A valine on one of the target's helices offers both a hydrophobic side chain and a backbone open to hydrogen bonding. It belongs to a Dabb family protein from the Terrabacteria group, approached here by a 91-residue minibinder. All structures and binding outcomes that follow are computational predictions, not measurements.

Target: MLKHIVLFKFKEETSQERIQEARIKAQQLLYLDLIYEGDVYLNSPEANPSNYDLCLNFVFQSMDELNQYQVHPEHMALKESLMEYIDKRACIDYELSAD

Starting binder: MTEEEVRAEIRRWLEQVLDYALKYALEDPEATYDSFIEYMVFPLAFDMMAPPGPEDGEGPGGFTLEELAEMFKEELSEEVVERRMRELAAQ

Predicted starting complex, target first:
Amino acid sequence: MLKHIVLFKFKEETSQERIQEARIKAQQLLYLDLIYEGDVYLNSPEANPSNYDLCLNFVFQSMDELNQYQVHPEHMALKESLMEYIDKRACIDYELSAD
Amino acid sequence: MTEEEVRAEIRRWLEQVLDYALKYALEDPEATYDSFIEYMVFPLAFDMMAPPGPEDGEGPGGFTLEELAEMFKEELSEEVVERRMRELAAQ
């Protein structure tokens, strides 16, 4: 199995309402059968404000499902909606140990 | 990274995802070459941007988002895309 973790930092002027909308829209990706399991998280309001704002934490059965997800129309639509508000992005893809 | 190494990375990534992107495009009766390029190129180039250092928005090899997008587009000429779409549709 493969873990896909993406962190977003939004531009300073981005409203909390828009960040919440981004979380909700990203959570809708979980309806895709390509994603084995996961969720979307916000940085805690009590945490360091210099941390990233949003975390997508998804598991895929293999790199093949991740490759399909990368270009899936719904995922691409989400990226298009967020790109202008994002200041920083980080990503790691790592293999989960077999059982 | 050198420009050559960046272009090799782009080709390697396209080898992994291009066929899936074309299959999704084949399911869309309104898709055109221009809409496919716009759909694919900037989001993929955006994902190649390293976590920015101090706010320069710099990607691998020091290339900007627009420069990376152009490199993606150069790999996805209309002839390349149309040929591969025909091959996939024939499967």
């Amino acid at each position: 199995m493969l873990k896909h973790i993406v962190l977003f930092k939004f531009k300073e002027e981005t409203s909390q309402e828009r960040i919440q909308e981004a979380r909700i829209k990203a959570q809708q990706l979980l309806y895709l059968d390509l994603i084995y399991e996961g969720d979307v998280y916000l940085n805690s309001p009590e945490a360091n404000p210099s941390n990233y704002d949003l975390c997508l934490n998804f598991v895929f059965q293999s790199m093949d499902e991740l490759n399909q997800y990368q270009v899936h129309p719904e995922h691409m639509a989400l990226k298009e909606s967020l790109m202008e508000y994002i200041d920083k992005r980080a990503c790691i893809d790592y293999e989960l140990s077999a059982d | 990274m050198t420009e050559e190494e960046v272009r090799a990375e782009i080709r390697r990534w396209l080898e992994q995802v291009l066929d899936y992107a074309l299959k999704y495009a084949l399911e869309d009766p309104e898709a055109t070459y221009d809409s496919f390029i716009e759909y694919m190129v900037f989001p993929l180039a955006f994902d190649m941007m390293a976590p920015p250092g101090p706010e320069d928005g710099e990607g691998p090899g020091g290339f900007t988002l627009e420069e990376l997008a152009e490199m993606f587009k150069e790999e996805l000429s209309e002839e390349v895309v149309e040929r591969r779409m025909r091959e996939l549709a024939a499967q």

That valine is Val71. The binder's first helix lies against it and the neighbouring Asp64, Asn67 and Gln68. Its second helix runs past the target's Pro73, Met76, Lys79 and Met83 to a strand bearing Arg89. Each mutant is compared with the reference, the best design so far, which is initially the starting binder.

V80A leaves predicted affinity about level and is not kept. The position, in the binder's fourth helix, makes no steady target contact as either valine or alanine.

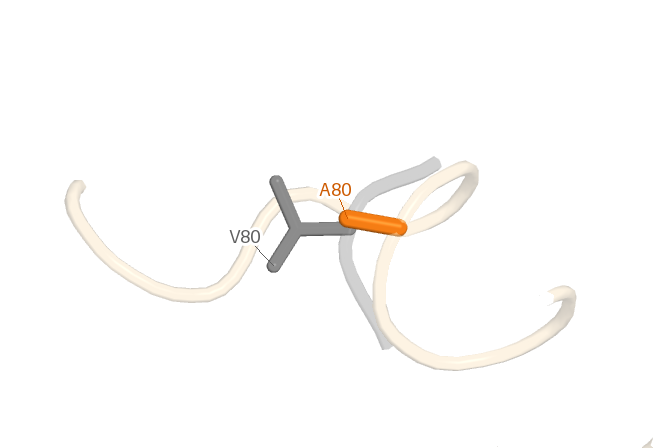
V80A, with no target residue near enough to draw; close-ups show old side chains in gray, new ones in orange and target residues in blue. The close-ups each come from a single predicted structure, whose polar contacts are dashed; some don't hold up in repeat predictions, and the text doesn't count them.

D47F is predicted to diminish binding. Asp47, in the binder's second helix, forms salt bridges with the target's Lys79 and Arg89 and a backbone hydrogen bond to Arg89. Phenylalanine rests against both and reaches His75, but loses these polar links, which suggests that packing cannot replace charge pairing here.

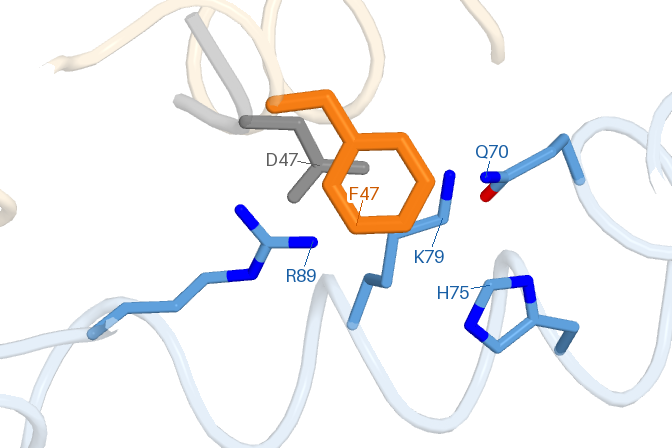
D47F beside target His75, Lys79 and Arg89.

With Y24V, predicted affinity falls. Tyr24, in the first helix, covers the target's Val71, His72 and Pro73, while valine reaches only Pro73. The binder's Tyr39 also slips off Pro73. A short, branched side chain may fill this edge poorly.

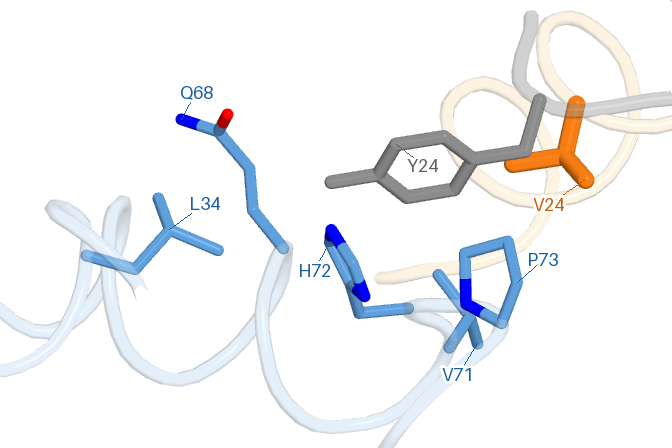
Y24V near target Val71, His72 and Pro73.

P43Q brings a predicted loss. Pro43, in the second helix, sits against the target's Met76 and Lys79. Glutamine keeps these contacts and adds hydrogen bonds to both residues, but the binder's Tyr39 loses Pro73 and its bond to the Val71 backbone. Proline may shape the helix in a way that keeps Tyr39 seated.

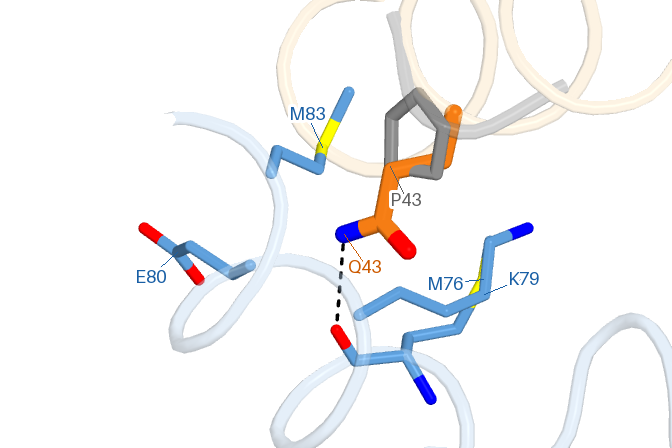
P43Q with target Met76, Lys79, Glu80 and Met83.

P51A is expected to enhance affinity and becomes the reference. Pro51, in the loop after the second helix, touches the target's Ala90, whereas alanine has no steady partner. However, the binder's Phe42 now meets target Met83, and its Phe46 and Asp47 press against Lys79. A more flexible loop may let the helix settle closer.

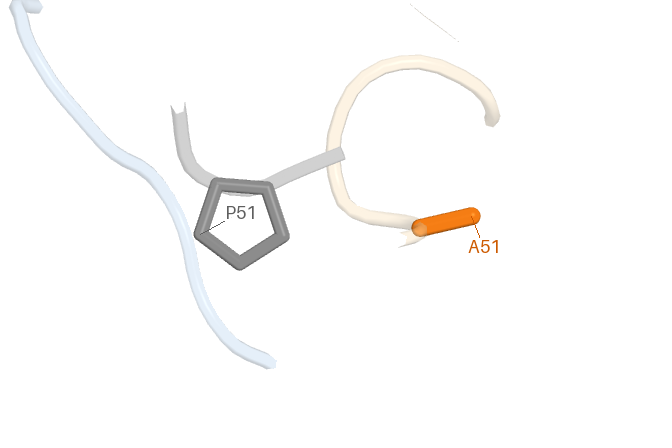
P51A, with the old binder laid onto the new pose and no target residue near enough to draw.

A21N+Y39A produces a large predicted loss. In the first helix, asparagine at 21 still touches the target's Val71, as alanine did. In the second, removing Tyr39 sacrifices the hydrogen bond to the Val71 backbone and the packing on Pro73, leaving only a graze of Met76. The missing ring is the likelier cause, though the pair cannot be separated.

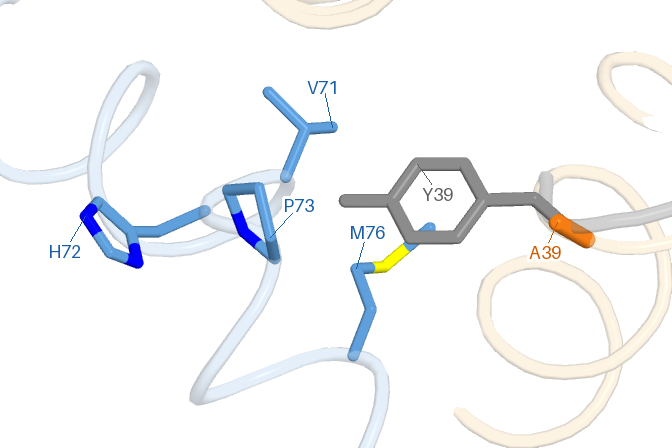
Y39A facing target Val71, His72, Pro73 and Met76.

Y24Q+F46I is expected to reduce affinity sharply. Glutamine at 24 retains the target's Pro73 and bonds to the Val71 backbone, but leaves His72. Phe46, in the second helix, spans the target's Phe8, Lys79, Met83, Ile86 and Arg89, and isoleucine no longer reaches Phe8 or Arg89. This broad hydrophobic patch plausibly needs the larger ring, although either substitution could contribute.

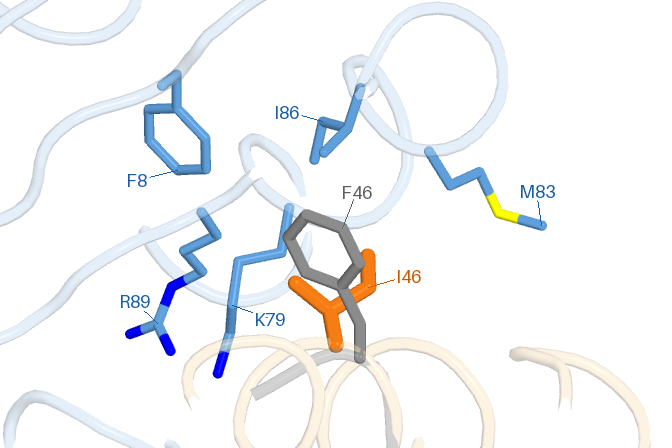
F46I among target Phe8, Lys79, Met83, Ile86 and Arg89.

Predicted affinity rises with W13Y, which is carried forward. Both rings at this first-helix position only brush the target's Gln70, so direct contact does not explain the gain. Elsewhere, the binder's Leu44 meets target Met76 and its Leu65 meets Met83, while Asp47 stops packing against Arg89. The smaller ring may let the binder's helices shift.

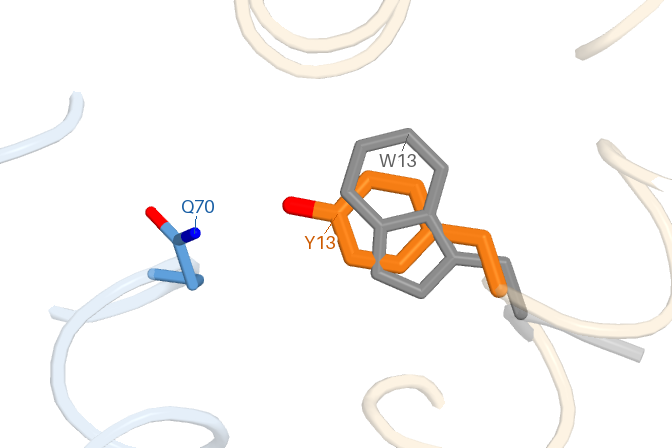
W13Y next to target Gln70.

Y24L+P54A is predicted to boost binding and gives the next reference. Leucine at 24 keeps only the target's Pro73, and loop position 54 has no steady contact before or after. The binder's Pro43 gains target Glu80 and Met83, and Phe46 trades Arg89 for Leu82. Valine at 24 also kept only Pro73 yet fared worse, so that contact cannot explain the gain. Leucine's greater helix propensity or a freer loop might, but neither substitution is tested alone.

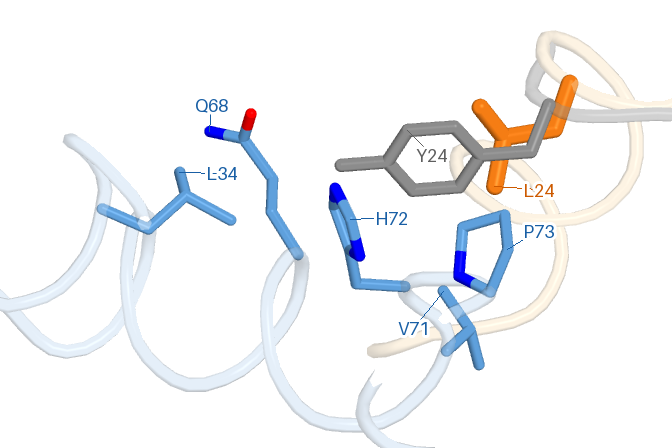
Y24L near target Val71, His72 and Pro73.

Y13F+P43S carries a steep predicted loss. Phenylalanine at 13 gives up the faint touch on the target's Gln70. Serine at 43 hydrogen bonds to Lys79 but loses proline's packing on Lys79, Glu80 and Met83. As with P43Q, the binder's Tyr39 leaves Val71 and Pro73, which points toward position 43 without isolating it.

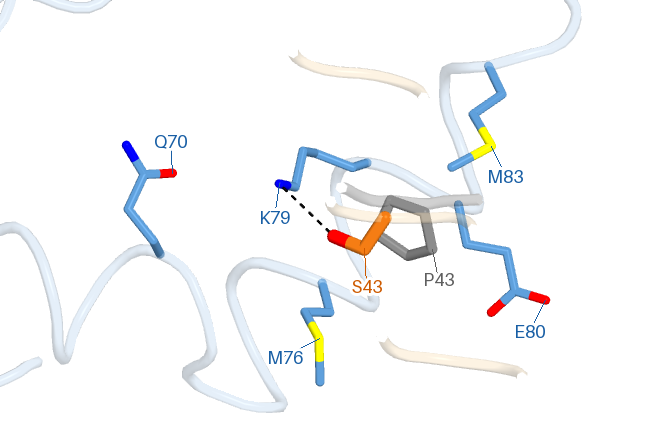
P43S with target Met76, Lys79, Glu80 and Met83.

D47G is predicted to diminish binding greatly. Glycine preserves the backbone hydrogen bond to the target's Arg89, but the salt bridge and packing with Lys79 vanish. Together with D47F, this argues that the carboxylate matters, and glycine may also loosen the helix.

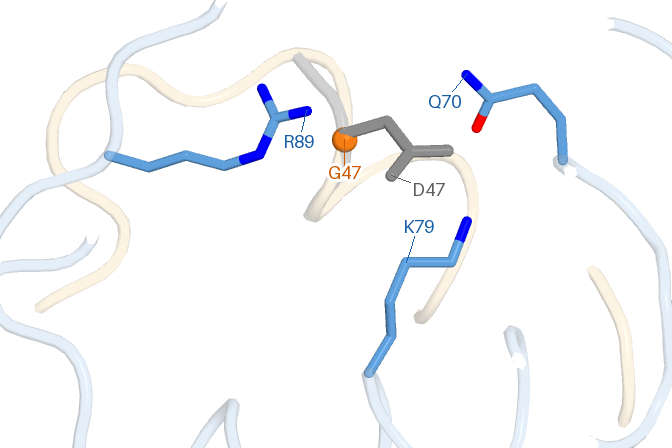
D47G beside target Lys79 and Arg89.

D56N makes no appreciable difference to predicted affinity, so the reference stands. Asp56, in the binder's loop, pairs with the target's Lys88 but lies near the like-charged Asp87. Asparagine hydrogen bonds to Asp87 instead, and losing both an attraction and a repulsion may be an even trade.

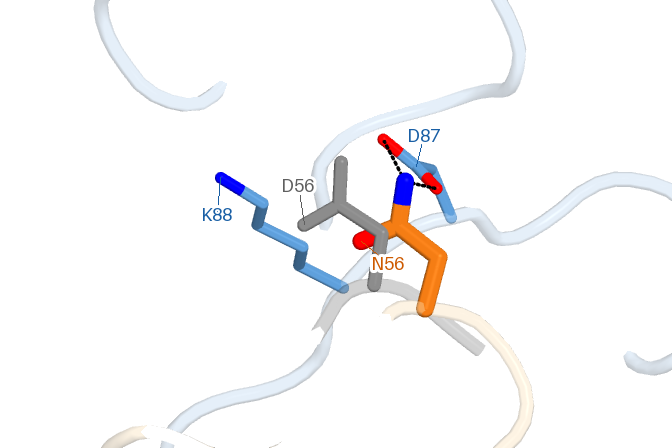
D56N near target Asp87 and Lys88.

Predicted affinity falls a long way with V17Q. Val17, in the first helix, nestles against the target's Asn67 and Val71. Glutamine keeps Val71 but exchanges Asn67 for Gln70, and the binder's contacts with Pro73, Met76 and Leu82 thin out. A longer, polar side chain seems to disturb the fit well beyond its own position.

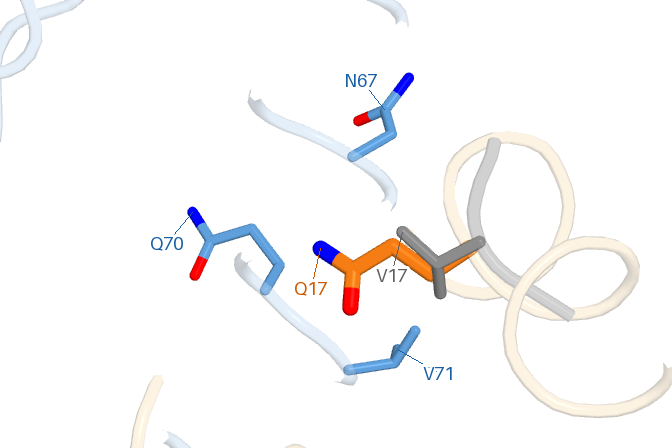
V17Q against target Asn67, Gln70 and Val71.

M48L is predicted to leave binding essentially unchanged and is set aside. Although it lies in the second helix beside Asp47, neither hydrophobic side chain steadily engages the target.

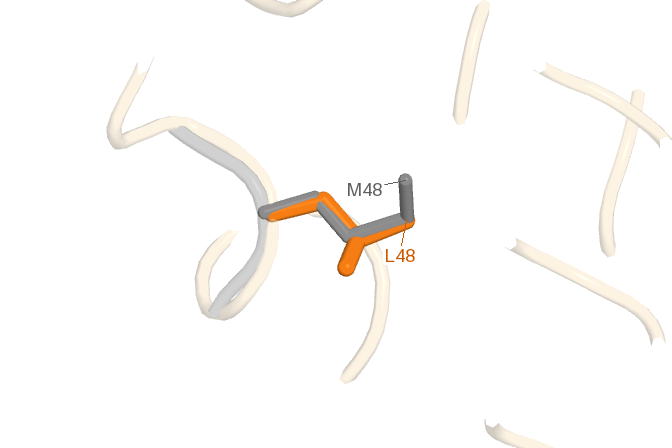
M48L, with no target residue near enough to draw.

Y39M is expected to reduce affinity. Methionine is hydrophobic but lacks tyrosine's flat ring and hydroxyl. It barely reaches the target's Met76 and loses both Pro73 and the Val71 backbone bond. This single substitution shows that Tyr39 matters in its own right.

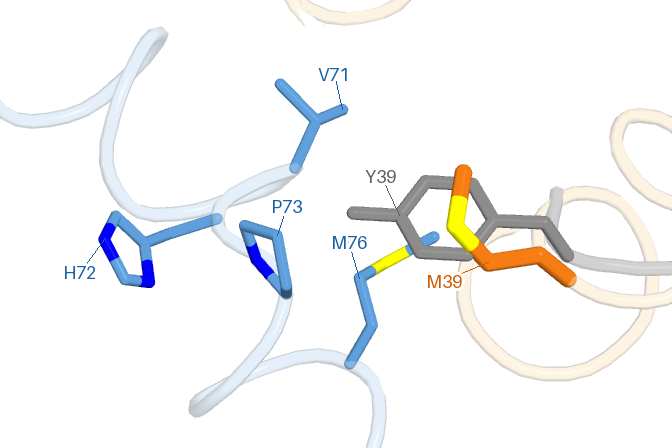
Y39M facing target Val71, His72, Pro73 and Met76.

For Y13Q+Y39K, the predicted loss is large. Glutamine at 13 no longer brushes the target's Gln70. Lysine at 39 forfeits the Val71 bond and Pro73 packing, placing a charge by a mostly nonpolar surface. Removing the ring at 13 could add to the cost by unsettling the binder's fold.

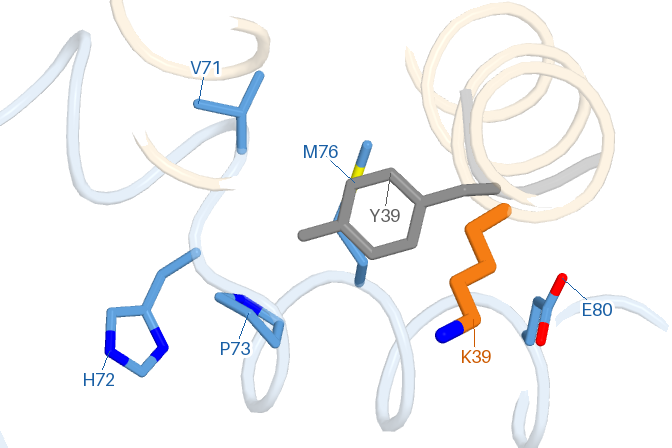
Y39K with target Val71, Pro73, Met76 and Glu80.

E38D+Y39N is predicted to diminish binding. Shortening the second helix's Glu38 removes only a marginal contact with the target's Glu80. Asparagine at 39 can donate hydrogen bonds but appears too short to reach the Val71 backbone, and it leaves Pro73 too. Polarity alone probably cannot stand in for tyrosine.

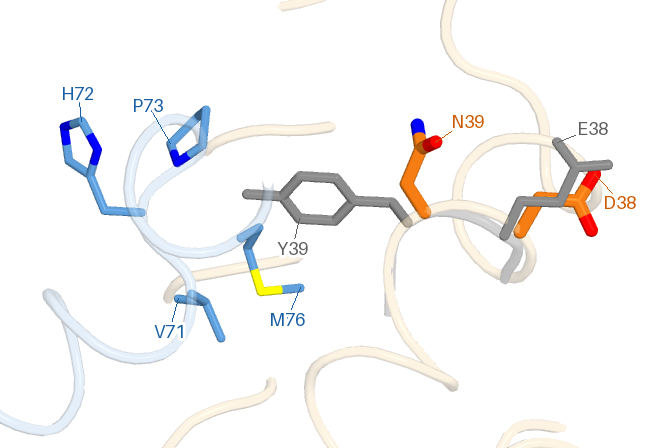
Y39N and E38D near target Val71, His72, Pro73 and Met76.

V17H+G57Y is expected to reduce affinity severely. Histidine at 17 keeps the target's Asn67 and Val71 and adds Gln70, but, like glutamine, may be too bulky and polar. In the loop, Gly57 bonds backbone to backbone with the target's Asp87, whereas tyrosine makes no steady contact, perhaps because that geometry requires glycine. Either change could be responsible.

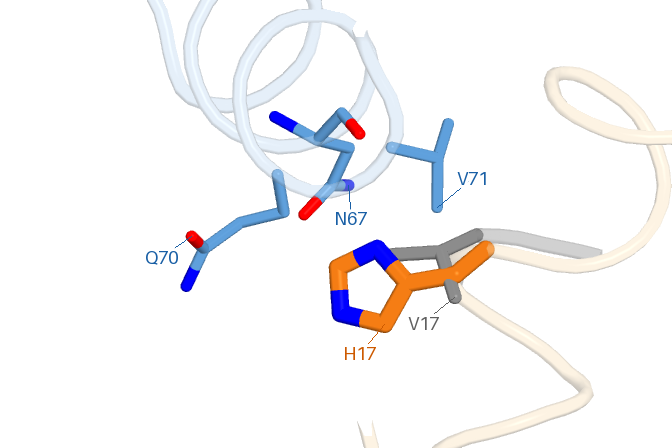
V17H against target Asn67, Gln70 and Val71.

The best design overall is W13Y+Y24L+P51A+P54A, with a confidently modelled interface and a large predicted gain over the start.

Final binder: MTEEEVRAEIRRYLEQVLDYALKLALEDPEATYDSFIEYMVFPLAFDMMAAPGAEDGEGPGGFTLEELAEMFKEELSEEVVERRMRELAAQ

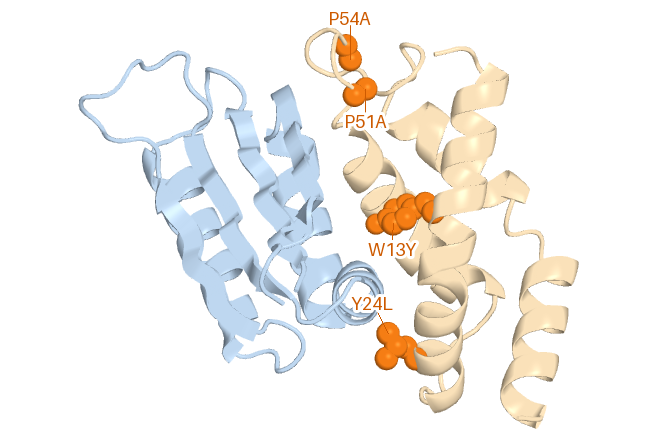
The final complex, with the target pale blue, the binder pale orange and side chains that differ from the start as orange spheres.

Around the target's Val71, the predictions favor a compact hydrophobic residue at binder position 17 and tyrosine at 39, which bonds to the Val71 backbone while covering Pro73 and Met76. Along the target's Met76 to Met83 stretch, they favor proline at 43, and at Lys79 they favor aspartate at 47. Phenylalanine at 46, reaching target Phe8, Leu82, Met83 and Ile86, and glycine at 57, beside Asp87, are worth preserving, though the evidence comes from paired substitutions. Binder Tyr20 hydrogen bonds to target Asp64 but remains untested.

At the margins, the predictions favor tyrosine at 13, alanine at 51, and leucine at 24 together with alanine at 54, and are indifferent to the changes tried at 48, 56 and 80. They disfavor larger polar residues at 17, valine at 24, every tested replacement of Tyr39, losing the charge at 47, and trading Pro43 for new hydrogen bonds.